The target is a VapC family toxin from a type II toxin-antitoxin system in Bacteroidota. The site spans two helical stretches and the neighboring strands and loops, where hydrophobic side chains lie beside polar and charged ones.

Target sequence: MNGNKVVLDSNIIIYLTKKQVEGTFLLNYDEVYVSIVAYMEVLGFHFTDPQEQQGTEEFLRQVEIIHTDFLIADFVIGYRKTRKIKLPDAITLATARRLNADLITVNEQDFRGLDPLVRIVVPPLIDR

Starting antibody Fv: VH: EVQLVESGGSVVQPGRALRLSCAASGIELFLQSMYWVRQAPGKGLEWLGVIGAFRRSTYYADSVKGRFTISRDNSKNTLYLQMNSLRIEDTAVYYCAKGRRSRGRPYYVMDVWGQGTTVTVSS VL: QSVLTQPRSVSGSPGQSVTISCTGTSSDVGGGYYISWYQQHPGKAPKFMIYDDSIRESGVPDRFSGSKSGNTASLIISGLQAEDEADYYCSSSEDDTNHVFGGGTQLTVL

The two are predicted to dock like this:
């Protein structure tokens, strides 16, 4: 497990731009990644506030976007045989496994125990 | 709208030090790779260095390594260039620029630039 | 060493097309690196125009286009207008730690 790398799920990205988590947890990582499917989920979201959309787009321009490959696919297939997990979530977890990265999420229960080689991190929520 | 405003340029003598500032608005600096670029009178653009986003380090062009230091103050949302042991050839307009990845790839472009601040090093 | 070579100057007449070249080594331009282009009017800061060899930044007129073949990237300006008179720089990078600018090309509109 390498504590220098992190993959963000789609919900954590939305929470960052809405100021629902402090972005300072990112100062613990050299490399910040987002899977291509989380990228699509976040930017395909209908934002009602143009400033939030703009902030989200700007944030995503600072991170490396990871496309799927057959190594990620093999992890995803294994996860979905083990547990009923949504395909985008399985891809995000598999991306973290592929990169030897932490996974940061607001919904630890979606991932708990599915891949013991991926450290799941839940940052504190900002009240209000 | 992202805006960058440089300040601190002046006329100084060789061997002196000077600190430039780059105030940012519309972004949080710790989330960005930030660059310094200079342009001597009548010359092209010269990349000087970067302070990386997140926990990433600073890196410098060989021409200024050891003399210049890039830092940021996240509480003031301000980028700094500390220039020590200034030389006449350091005379230039100094720009700060915001980096971004090109469509999520590992390489970068400089998508927003400040208007520049002028440093003149002369006896 | 990474060096991006541009012609010192090019010129064209209004309504014509001009091409500004940016030549590197196979490890720069031809080796999977991407080229960006910047426009600079006199006394002004550079303006980001083209990335990924050929993609226009938002707000850039479609008469500006980019391409790459072998070790040479090209900025093509069609329907040349007087306000296109400026200096143009190509740039490449491998990551956020290594950035190179070309020497710049002065475009004159006659």
């Amino acid at each position: 497990m390498n504590g220098n790398k992190v993959v963000l799920d789609s919900n954590i990205i939305i929470y960052l731009t809405k100021k629902q988590v402090e972005g300072t947890f990112l100062l613990n990582y050299d490399e910040v990644y987002v899977s291509i499917v989380a990228y699509m989920e976040v930017l395909g979201f209908h934002f009602t506030d143009p400033q939030e959309q703009q902030g989200t787009e700007e944030f995503l321009r600072q991170v490396e976007i990871i496309h799927t490959d057959f190594l990620i696919a093999d992890f995803v297939i294994g996860y979905r045989k083990t547990r009923k997990i949504k395909l985008p979530d399985a891809i995000t977890l598999a991306t973290a496994r592929r990169l030897n990265a932490d996974l940061i999420t607001v919904n630890e229960q979606d991932f708990r125990g599915l891949d013991p080689l991926v450290r799941i991190v839940v940052p504190p929520l900002i009240d209000r | 709208e992202v805006q960058l405003v440089e300040s601190g340029g002046s006329v100084v003598q060789p061997g002196r030090a000077l600190r430039l500032s780059c105030a940012a608005s519309g972004i949080e600096l710790f989330l960005q790779s930030m660059y310094w670029v200079r342009q001597a009178p009548g010359k092209g653009l010269e990349w000087l260095g970067v302070i990386g986003a997140f926990r990433r380090s600073t890196y410098y062009a060989d021409s200024v390594k050891g003399r210049f230091t890039i830092s940021r103050d996240n509480s003031k949302n301000t980028l700094y260039l500390q220039m020590n042991s200034l030389r006449i050839e350091d005379t230039a307009v100094y720009y700060c620029a915001k980096g971004r990845r090109s469509r999520g790839r590992p390489y970068y472009v400089m998508d927003v630039w400040g208007q520049g601040t002028t440093v003149t090093v002369s006896s | 060493q990474s060096v991006l070579t541009q012609p010192r100057s090019v010129s064209g007449s209004p309504g014509q097309s001009v091409t500004i070249s940016c030549t590197g080594t196979s490890s720069d331009v031809g080796g999977g690196y991407y080229i960006s282009w910047y426009q600079q009017h006199p006394g002004k800061a550079p303006k980001f125009m083209i990335y990924d060899d050929s993609i226009r930044e938002s707000g850039v007129p479609d008469r500006f286009s980019g391409s790459k073949s072998g070790n040479t990237a090209s900025l093509i300006i069609s329907g040349l207008q007087a306000e296109d008179e400026a200096d143009y720089y190509c740039s490449s990078s491998e990551d956020d730690t290594n950035h190179v600018f070309g020497g710049g090309t002065q475009l004159t509109v006659l």

All structures and binding effects here are inferred by computation, not observed in experiments. Numbering runs sequentially along each chain. Antibody residues are labeled heavy or light, and unlabeled residues belong to the target. Each variant is built on and compared with the current lead, initially the starting design.

Heavy F30K replaces a CDR-H1 phenylalanine that rests against Gly23 and Leu27. The mutation is predicted to be deleterious and is dropped. The lysine only grazes Thr24 and Leu27, suggesting that a flexible, charged side chain covers this nonpolar helix surface poorly.

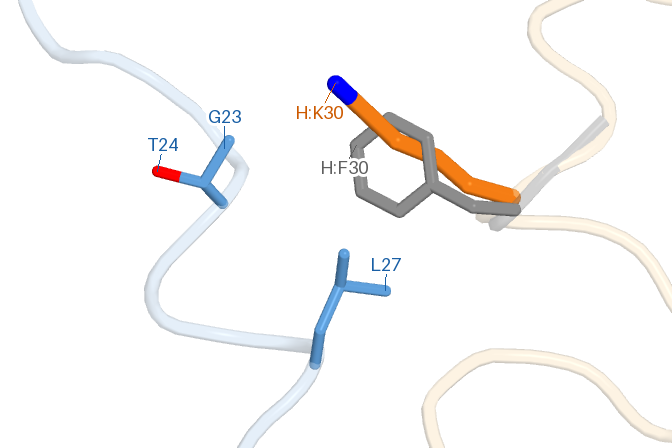
Heavy F30K, with the old side chain in gray, the new one in orange and target Gly23, Thr24 and Leu27 in blue. Throughout, dashed lines are the polar contacts of just the one model drawn; the text goes by what most predictions agree on, which may be fewer bonds.

The next variant combines heavy L31Y, R55K and Y108F. Heavy Leu31 touches Phe59, and heavy Tyr108 has no stable contact. In CDR-H2, heavy Arg55 hydrogen-bonds to Asn4, Asn28 and Tyr29 and forms a salt bridge with Asp30. This is a better predicted binder and becomes the current lead. Heavy Tyr31 still meets Phe59, heavy Lys55 lies against Asp30 and bonds to its backbone, and heavy Phe108 brushes Arg61 and Gln62. Pairing two aromatic rings may help, though this variant cannot apportion the credit.

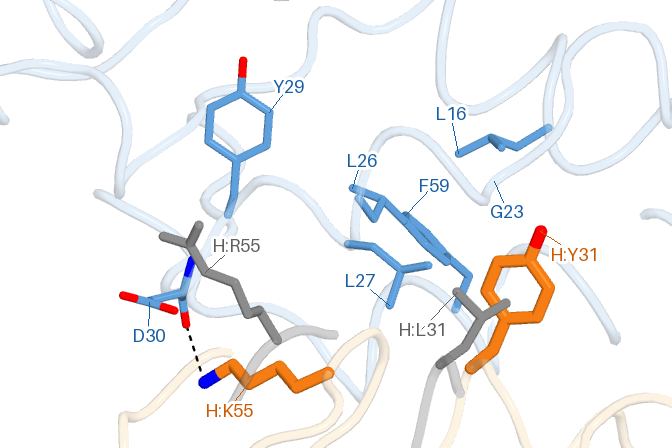
Heavy R55K and L31Y, with target residues including Tyr29, Asp30 and Phe59.

Heavy F30D, F54L and G104I alter all three heavy CDRs. Heavy Phe30 covers Gly23 and Leu27; heavy Phe54 nestles among Leu26, Val32, Phe59, Gln62 and Val63; and heavy Gly104 shares a backbone hydrogen bond with Ile65. The result is a far poorer predicted binder and is discarded. It cannot be placed reliably on the target, so there are no contacts to interpret, although losing two aromatic rings is a plausible cost.

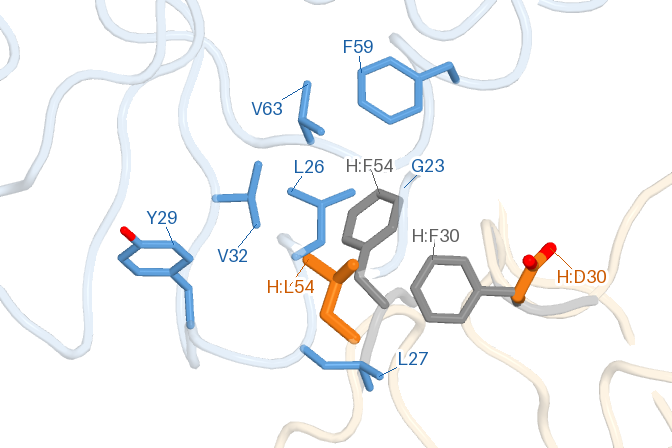
Heavy F54L and F30D superimposed on the earlier design's pose, near Gly23, Leu26, Leu27 and Phe59.

Heavy A53M enlarges a CDR-H2 alanine that sits against Gln62. It is predicted to be deleterious, so alanine stays. Methionine still reaches Gln62, but neighboring heavy Phe54 loses Gln62 and Val63, perhaps because the added bulk crowds it.

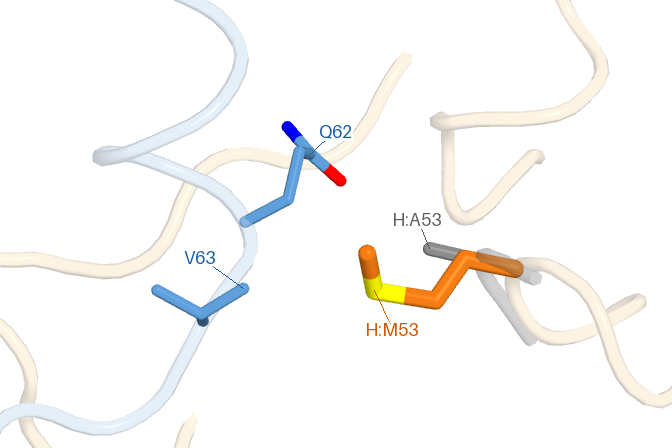
Heavy A53M beside Gln62 and Val63.

Heavy R56K swaps a CDR-H2 arginine that leans on Leu27. The change is predicted to be neutral and is not carried forward. Lysine hardly reaches Leu27, which suggests that this particular contact contributes little.

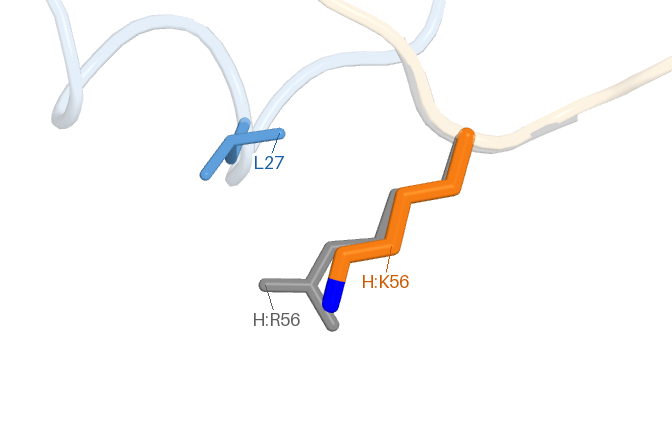
Heavy R56K beside Leu27.

Heavy S33T adds a methyl group to a CDR-H1 serine whose backbone hydrogen-bonds to Gln62. Predicted to be beneficial, it joins the current lead. Threonine keeps that bond and also bonds to Gln62 through its side chain, possibly because branching holds the hydroxyl in a suitable orientation.

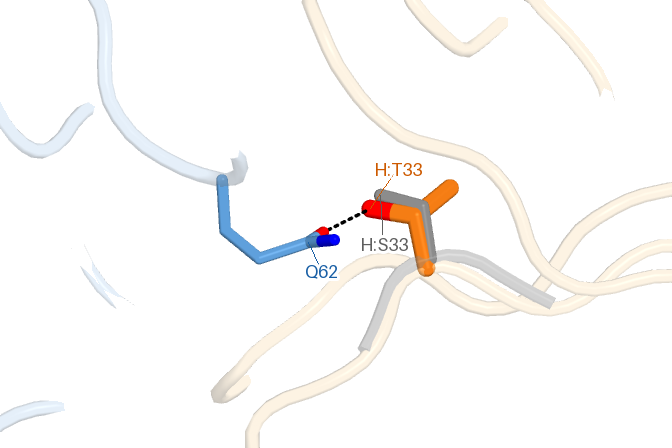
Heavy S33T beside Gln62.

Heavy M34T, R100F and P106R come together. Heavy Met34 has no consistent target contact, while in CDR-H3, heavy Arg100 presses against the likewise positive Arg61 and heavy Pro106 touches Glu64. The variant is a better predicted binder, and all three mutations are kept. Heavy Phe100 and Arg106 retain those partners, and heavy Thr34 stays off the target. Heavy Asp111 no longer sits near the negative Glu58, though heavy Gln32 loses a hydrogen bond to Gln62. Relief of charge repulsion is a likely contributor, but no mutation is tested alone.

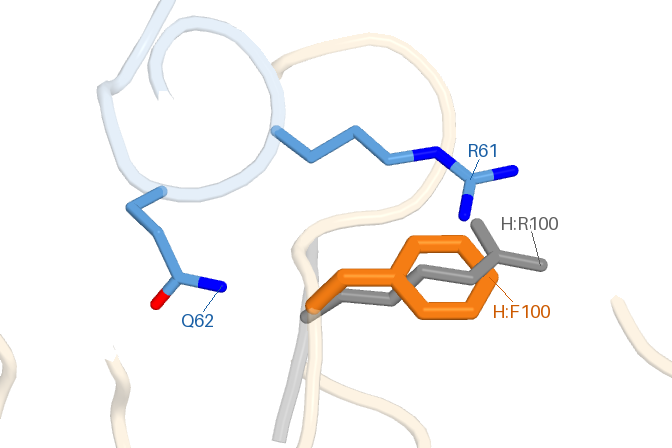
Heavy R100F near Arg61 and Gln62.

Heavy Y31L reverts the tyrosine on Phe59, while light S93D and N98R change CDR-L3 residues with no lasting target contact. The set is predicted to be deleterious and is left behind. Leucine still touches Phe59 and the light residues remain unengaged, but heavy Ala53, Lys55 and Arg56 each lose a contact. Which mutation is responsible is unclear.

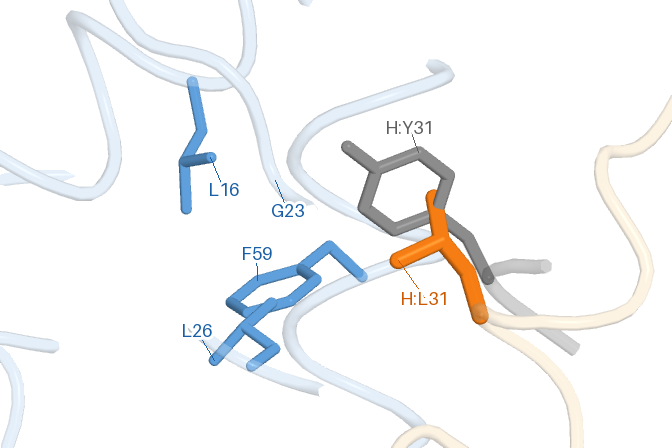
Heavy Y31L among Leu16, Gly23, Leu26 and Phe59.

Heavy R101L, G104A and F108L all fall in CDR-H3. Heavy Arg101 stretches along Arg61 to Glu64, bonding to the backbones of Arg61 and Gln62; heavy Gly104 bonds to Ile65; and heavy Phe108 skims Arg61 and Gln62. This is a poorer predicted binder, and the current lead stands. Heavy Leu101 keeps only the Arg61 backbone bond and contact with Val63, while the other two positions disengage. The loop probably loses much of its hold on the target's backbone.

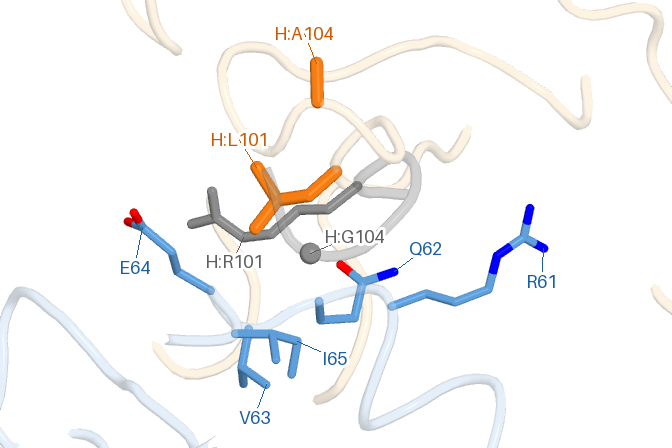
Heavy R101L and G104A along Arg61 to Ile65.

Heavy F30W, F54H and F100Y exchange three rings: the one on Gly23 and Leu27, the one in the cluster around Val32, and the one on Arg61. Together they are predicted to be deleterious, and none is kept. Heavy Trp30 holds the same partners and heavy Tyr100 adds a hydrogen bond to Arg61, but heavy His54 retains only Leu26 and Phe59. The smaller, more polar histidine may fill that hydrophobic patch less well.

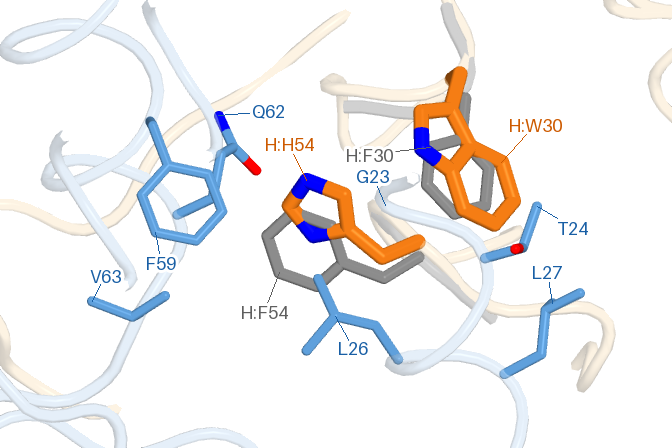
Heavy F54H and F30W, with target residues including Gly23, Leu26, Leu27 and Phe59.

Heavy A53P, R101F and G104S replace the alanine against Gln62, the arginine along Arg61 to Glu64 and the glycine bonded to Ile65. The combination is predicted to be strongly deleterious and is rejected. Heavy Phe101 finds no stable contact, while heavy Pro53 and Ser104 merely brush Gln62 and Glu64, respectively. Losing backbone bonds at both CDR-H3 positions may explain the size of the drop.

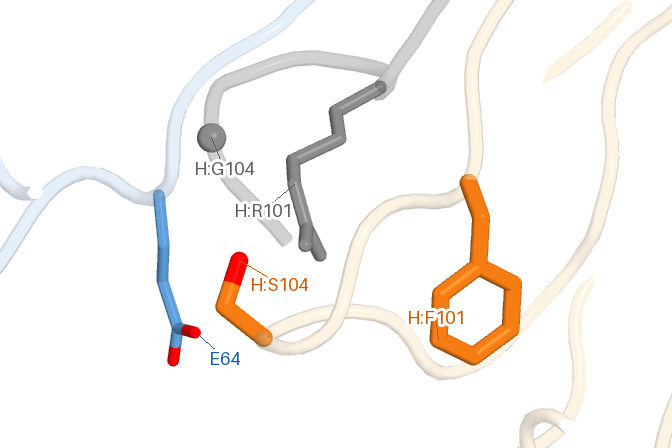
Heavy R101F and G104S near Glu64, with the old binder superimposed on the new pose.

Heavy F30L, G104D and D111E change the ring on Gly23 and Leu27, the glycine at Ile65 and an aspartate that grazes Arg61. The variant is a poorer predicted binder and is set aside. Heavy Leu30 still covers the helix, and heavy Glu111 gains a salt bridge with Arg61 but approaches Glu58. Heavy Asp104 gives up Ile65 for a faint touch on His67. The lost bond and new repulsion may outweigh the gains.

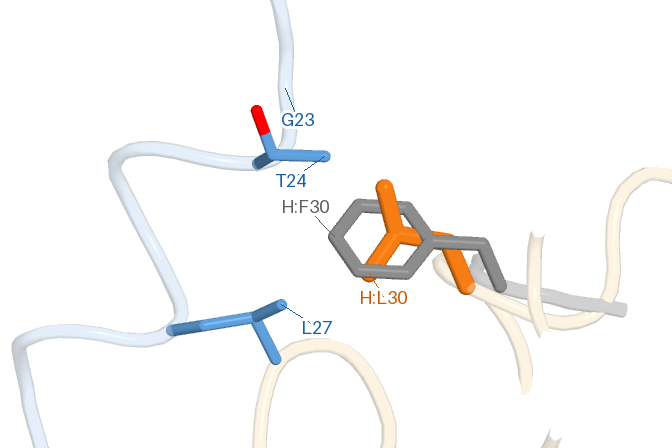
Heavy F30L against Gly23, Thr24 and Leu27.

Heavy T33I, F54L and G104N alter the threonine bonded to Gln62, the ring in the Val32 cluster and the glycine paired with Ile65. They are predicted to be deleterious, leaving the current lead unchanged. Heavy Ile33 keeps only its backbone bond, heavy Leu54 no longer reaches Gln62 or Val63, and heavy Asn104 lets go of Ile65. Any of these losses could contribute.

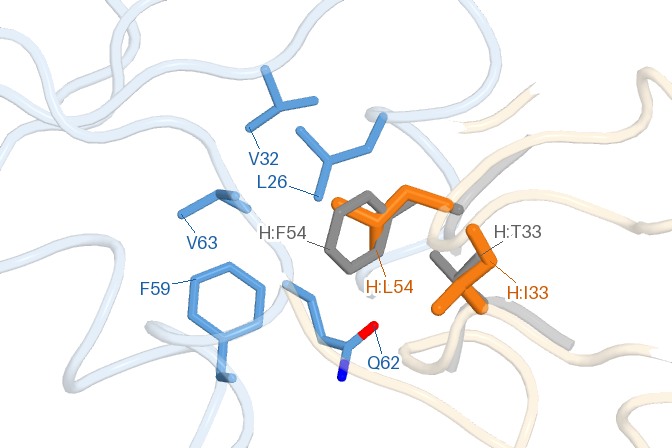
Heavy F54L and T33I among Leu26, Val32, Phe59, Gln62 and Val63.

Heavy Y31L, now on its own, removes the tyrosine that rests on Phe59. It gives a poorer predicted binder, so tyrosine stays. Leucine also touches Phe59, so the contacts alone do not explain the difference, though a broad ring may fit the surface better.

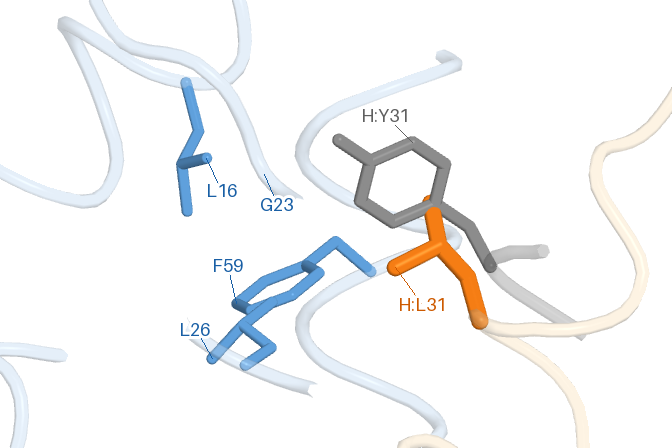
Heavy Y31L with Leu16, Gly23, Leu26 and Phe59.

The best design carries heavy L31Y, S33T, M34T, R55K, R100F, P106R and Y108F. It is a far better predicted binder than the start, with a confidently modeled interface.

Final design: VH: EVQLVESGGSVVQPGRALRLSCAASGIELFYQTTYWVRQAPGKGLEWLGVIGAFKRSTYYADSVKGRFTISRDNSKNTLYLQMNSLRIEDTAVYYCAKGFRSRGRRYFVMDVWGQGTTVTVSS VL: QSVLTQPRSVSGSPGQSVTISCTGTSSDVGGGYYISWYQQHPGKAPKFMIYDDSIRESGVPDRFSGSKSGNTASLIISGLQAEDEADYYCSSSEDDTNHVFGGGTQLTVL

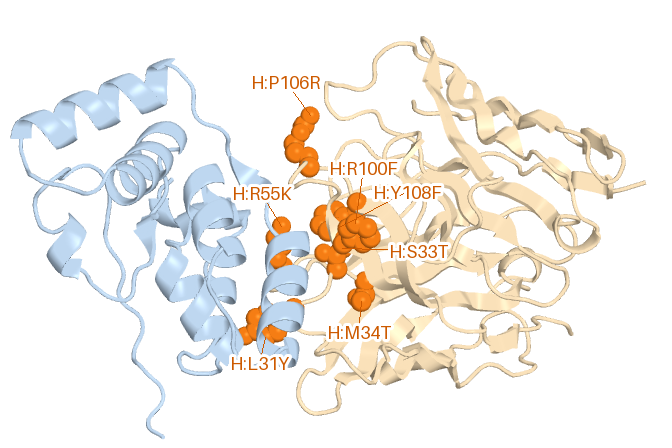
The final complex, with the target in pale blue, the binder in pale orange and side chains that differ from the start as orange spheres.

Against this target, the predictions favor a heavy-chain interface that lays aromatic rings on the hydrophobic patch: heavy Phe30 on Gly23 and Leu27, heavy Tyr31 on Phe59, and heavy Phe54 among Leu26, Val32 and Val63. Around Gln62, they favor a small heavy Ala53 and the hydroxyl of heavy Thr33. In CDR-H3, they favor an uncharged ring at heavy position 100 beside Arg61, with heavy Arg101 and Gly104 holding the target's backbone. The evidence for these CDR-H3 positions and for heavy Phe54 comes only from combined mutations. Heavy position 56 accepts arginine or lysine. The predictions argue against charge at heavy position 30, leucine at 31 and bulk at 53, and more tentatively against shrinking heavy Phe54 or replacing heavy Arg101 or Gly104.